The target was a response regulatory domain-containing protein from Micrococcales.

Target sequence: MTSARTAVIIEDDQDIRELLTIILGQSGYEVHAAETGMAGVDAVRLHRPALVTVDVGLPDMDGFEVTERIRPLCQSHIIMLTARSGEMDTVTGLEAGADEYLTKPFRAHELRARVEALAAREVPEDA

Starting minibinder sequence: NLNRPLNIPQLIAEVRVFKRLVEEVRRQLQIHERAAGGRPLSYFGRKFARLLARLIEQEAHYRRRLADAEAAAA

All structures and binding changes here came from a computational model's assessment of each interface, and none was measured.

## Candidate 1: F48L

With F48L, in its second helix, the binder was predicted to bind more weakly than the starting design. Phe48 had rested against the target's Ile22 and Gln26, and with leucine there the binder could not be placed reliably. The smaller side chain probably could not cover that surface as the ring did.

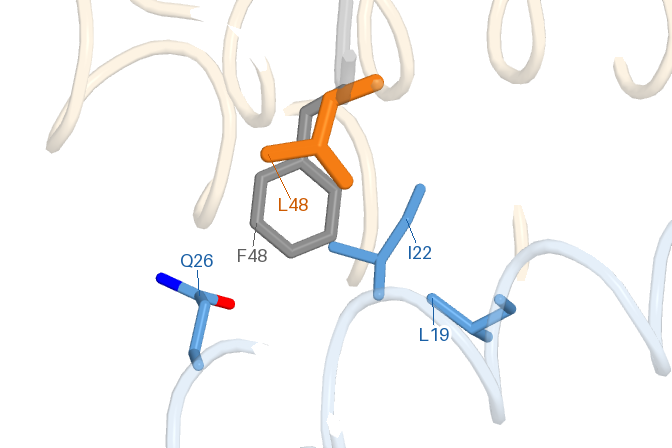
F48L beside target Leu19, Ile22 and Gln26, with the old side chain in gray, the new one in orange and target residues in blue. Dashes in these pictures mark polar contacts in a single prediction; the text counts only contacts that most of the models share.

## Candidate 2: E24Q

E24Q, in the first helix, also ranked lower than the start. Glu24 had lain against the target's Arg107 and Ala108, hydrogen bonding to the Ala108 backbone, whereas the variant had no dependable binding mode. Glutamine is nearly the same shape, which suggests that the negative charge mattered.

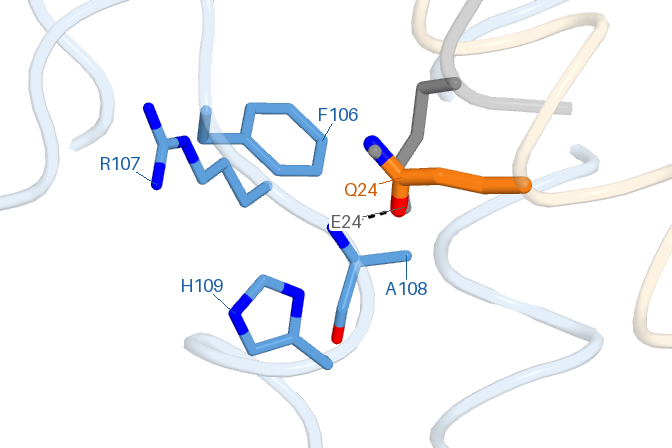
E24Q with target Phe106, Arg107, Ala108 and His109.

## Candidate 3: L51Y/L55Y

Predicted affinity was lower for L51Y/L55Y, so the starting design stayed. In the second helix, Leu51 had touched the target's Asp15, Glu18 and Leu19, and Leu55 had touched Asp15. The variant's placement was uncertain. Two tyrosines may have crowded the target helix, though neither was tested alone.

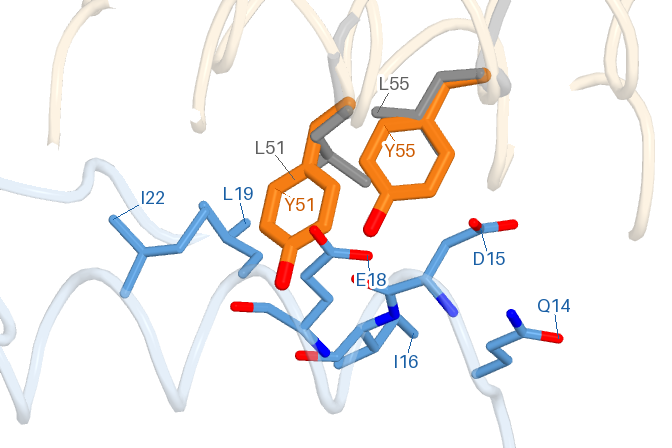
L51Y/L55Y laid onto the earlier design's pose, near target Asp15, Glu18 and Leu19.

## Candidate 4: V17F/R20M

V17F/R20M was predicted to bind more tightly and became the best design so far. Val17, in the first helix, had made no consistent contact, but Phe17 reached the target's Ile16, Lys104 and Pro105. Met20 lay against Pro105, as Arg20 had. Elsewhere, binder Arg54 picked up target Gln14, and binder Val25 lost target Leu19. Added nonpolar packing around the target loop is a plausible explanation, but the gain belongs to the pair.

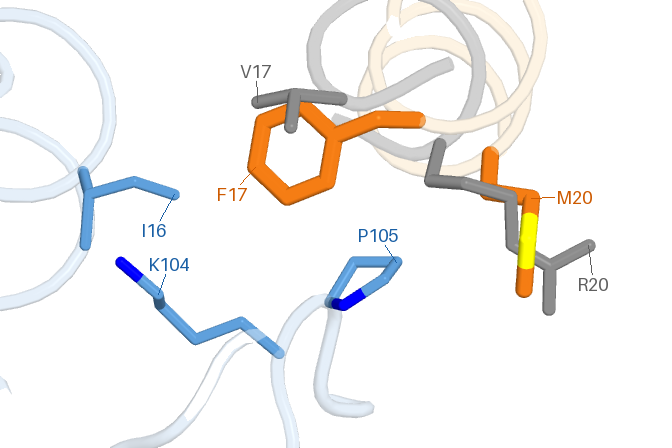
V17F/R20M alongside target Ile16, Lys104 and Pro105.

## Candidate 5: F48N

On this new background, F48N ranked far lower. The model no longer settled on a complex, presumably because a small polar amide was a poor replacement for the ring against the target's Ile22 and Gln26.

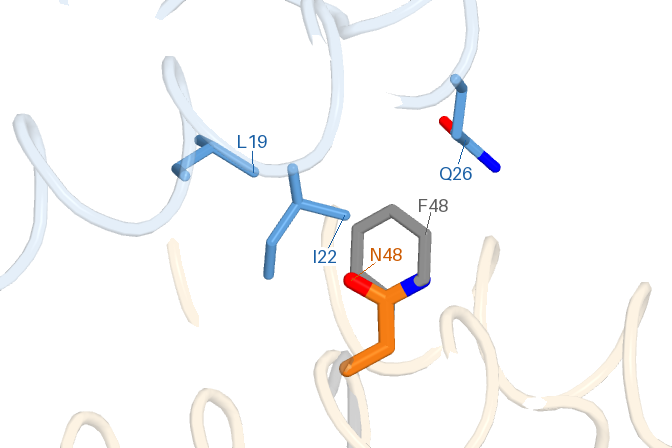
F48N superimposed on the earlier pose, with target Leu19, Ile22 and Gln26.

## Candidate 6: Q30E

Q30E was predicted to be tolerated, ranking about level with the best design so far, and was not kept. Neither side chain at this first-helix position made steady contact with the target, consistent with the added charge mattering little.

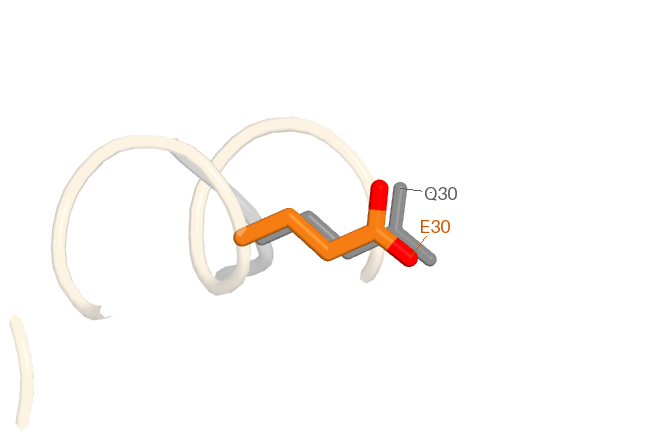
Q30E, with no target residue close enough to be drawn.

## Candidate 7: Q28D

Predicted binding was weaker with Q28D. Gln28, in the first helix, had touched the target's Ala108 and hydrogen bonded to Arg112. Asp28 formed a salt bridge with Arg112 but gave up Ala108. Binder Met20 and Glu24 gained contacts with target Arg107 and His109, respectively, while binder His32 lost its hydrogen bond to target Gln26 and binder Arg54 left target Gln14. The shorter side chain may have shifted the interface at a cost the salt bridge could not repay.

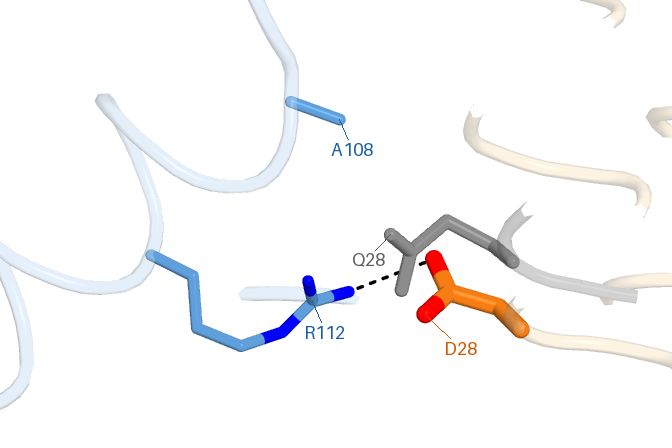
Q28D with target Ala108 and Arg112.

## Candidate 8: K47A

K47A was predicted to be advantageous and was carried forward with V17F/R20M. Lysine and alanine at this second-helix position both touched the target's Ile22, so the contacts do not explain the gain. Alanine favors helices, and it may also have been a better neighbor for a hydrophobic residue.

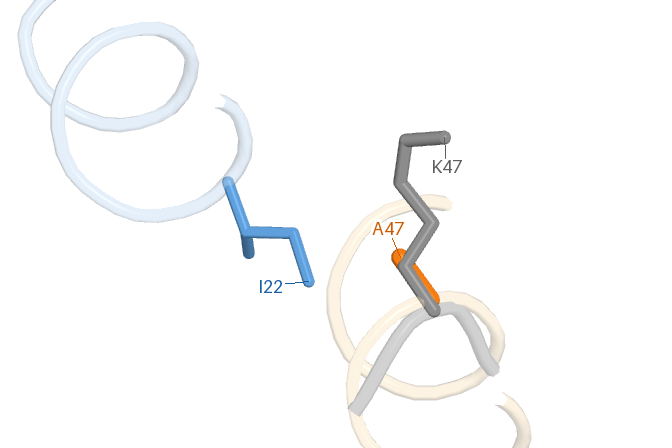
K47A next to target Ile22.

## Candidate 9: F48I

F48I ranked far below the best design so far, with no reliable docking. Isoleucine is hydrophobic, yet like leucine and asparagine it could not stand in for phenylalanine against the target's Ile22 and Gln26. Together, these substitutions suggest that the ring's size and flatness mattered.

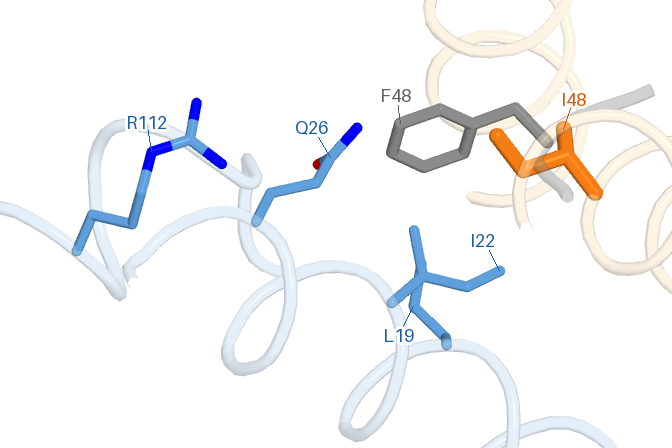
F48I among target Leu19, Ile22, Gln26 and Arg112.

## Candidate 10: E24Q/F44Q

The pair E24Q/F44Q was predicted to bind much more weakly. By now binder Glu24 also formed a salt bridge with target Arg107, which glutamine cannot make, and binder Phe44 lay over target Gly25 and Gln26. No convincing complex emerged. E24Q had already ranked lower alone, but on another background, so each substitution's share is unclear.

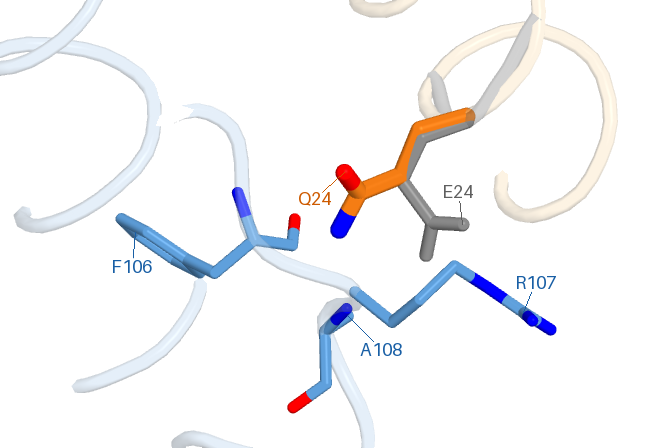
E24Q overlaid on the earlier pose, near target Phe106, Arg107 and Ala108.

## Candidate 11: E24A/L51I

Predicted affinity was also far lower for E24A/L51I. Alanine removed the carboxylate that had engaged the target's Arg107 and Ala108, while isoleucine changed the branching where Leu51 had met the target's Glu18, Leu19 and Ile22. Either change, or both, could have left the binder's position so uncertain.

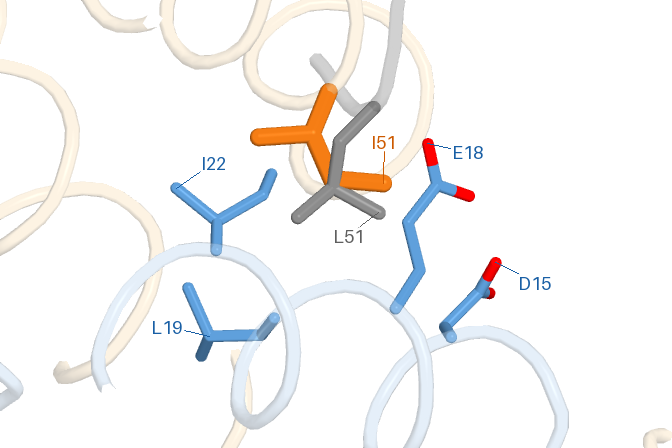
L51I with target Asp15, Glu18, Leu19 and Ile22.

## Candidate 12: F44N

F44N alone was predicted to be severely damaging, and the modelled complex was unreliable. Having no side chain, the target's Gly25 leaves a shallow surface beside Gln26. The second helix's Phe44 had covered it, and asparagine was probably too small and polar to do so.

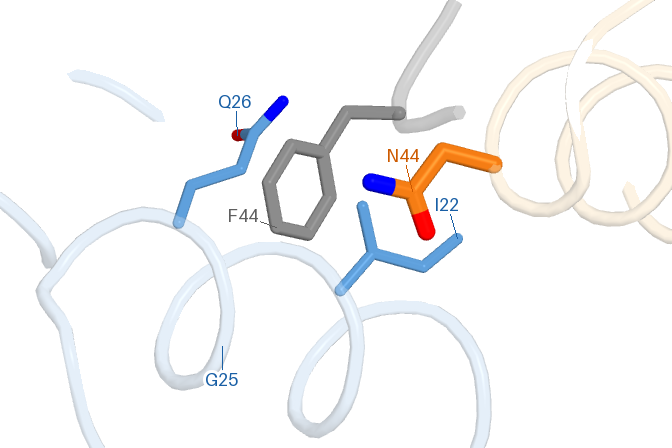
F44N near target Ile22, Gly25 and Gln26.

## Candidate 13: E24W

E24W ranked lower than the best design so far. Trp24 spread across the target's Leu19, Ile23, Ala108, His109 and Arg112, but the Arg107 salt bridge and the Ala108 backbone hydrogen bond were gone. Binder Arg16, Phe17 and Phe18 gained contacts, while binder Leu21 lost target Ile16 and Pro105. Broader packing apparently did not compensate for glutamate's polar interactions.

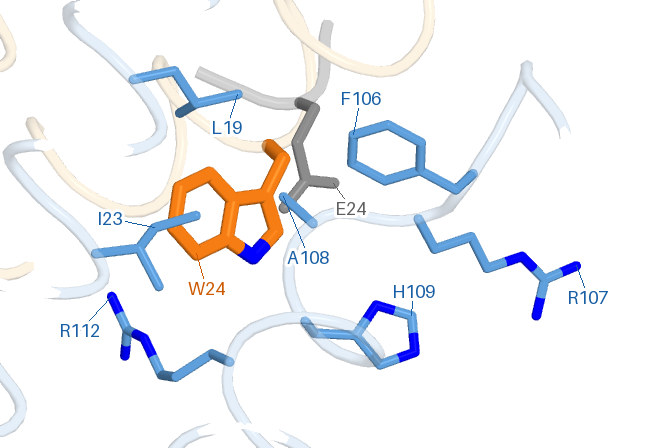
E24W amid target Leu19, Ile23, Arg107, Ala108, His109 and Arg112.

## Candidate 14: E14Y/R27Q

With E14Y/R27Q, both in the first helix, predicted binding was much weaker. R27Q removed a positive charge near the target's Arg107, which might have eased repulsion, but E14Y removed the acid that had paired with the target's Arg84. Losing that salt bridge is a possible cause, although without a trustworthy structure or single substitutions neither change can be blamed.

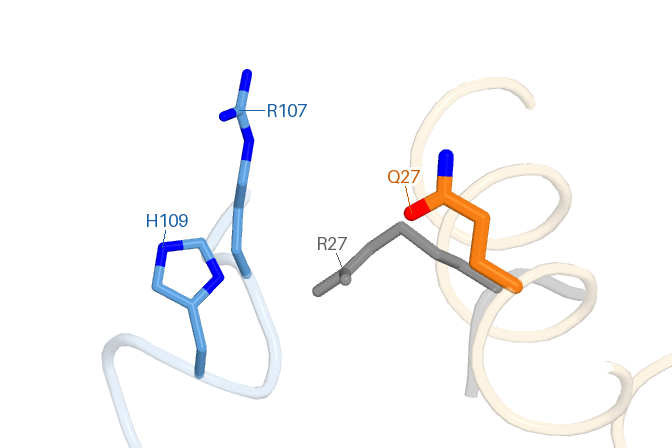
R27Q beside target Arg107 and His109.

## Candidate 15: L51K

L51K ranked far lower, and its binding mode was unresolved. Leu51 had sat against the target's Glu18, Leu19 and Ile22. Despite the nearby acid, placing a charge against those hydrophobic side chains was probably costly.

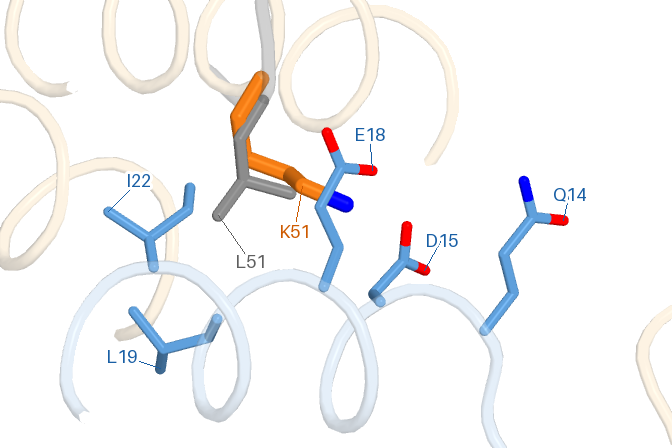
L51K laid onto the earlier pose, with target Asp15, Glu18, Leu19 and Ile22.

## Candidate 16: Q58R

Q58R was predicted to bind much more tightly and was kept. Gln58, in the second helix, had hydrogen bonded to the target's Asp15, whereas Arg58 formed salt bridges with both Asp13 and Asp15. Arginine's reach and positive charge likely suited this acidic patch. Binder Leu51 also gained contact with Asp15, while binder Leu21 and Arg54 lost target Ile16 and Gln14, respectively.

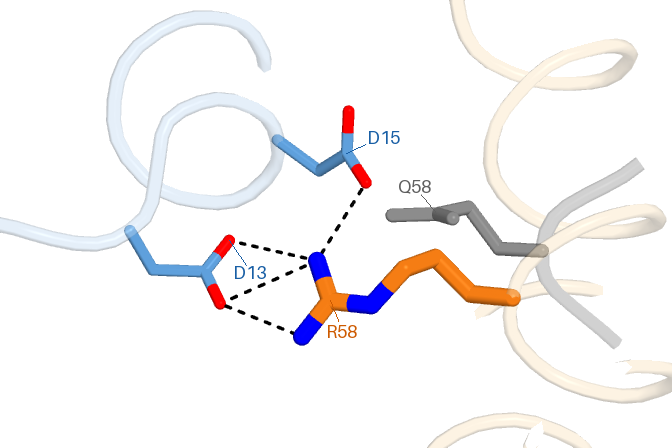
Q58R with target Asp13 and Asp15.

## The final design

The best design overall carried V17F/R20M/K47A/Q58R and ranked far higher than the start, with a confidently predicted interface.

Final sequence: NLNRPLNIPQLIAEVRFFKMLVEEVRRQLQIHERAAGGRPLSYFGRAFARLLARLIEREAHYRRRLADAEAAAA

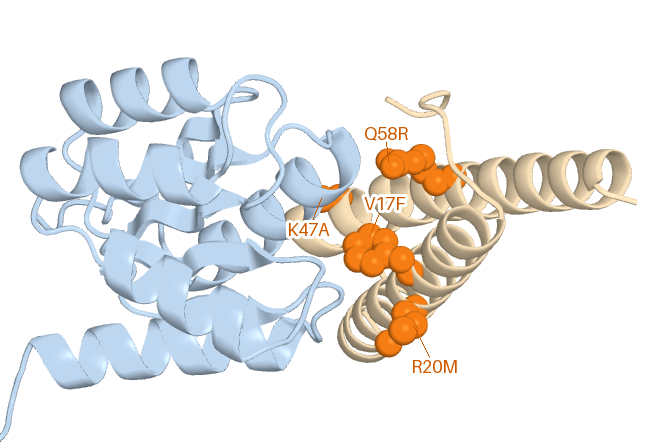
The whole final complex, with the target in pale blue, the binder in pale orange and side chains that differ from the start as orange spheres.

## What the predictions favored

On the binder's second helix, the predictions favored phenylalanines at 44 and 48 over the target's Ile22, Gly25 and Gln26, with alanine at 47 and leucine at 51 beside them. Further along, arginines at 54 and 58 complemented the target's acidic Asp13, Asp15 and Glu18.

On the first helix, they favored Phe17 and Met20, as a pair, against the target's Pro105. Glutamate was preferred at 24, for the target's Arg107 and the Ala108 backbone, and glutamine at 28, for Ala108 and Arg112.

They argued against smaller, nonaromatic residues at 48, polar amides at 44, lysine at 51, aspartate at 28 and loss of the charge at 24. Tyrosines at 51 and 55, and removal of the binder's Glu14, also looked risky, though that evidence came only from paired substitutions.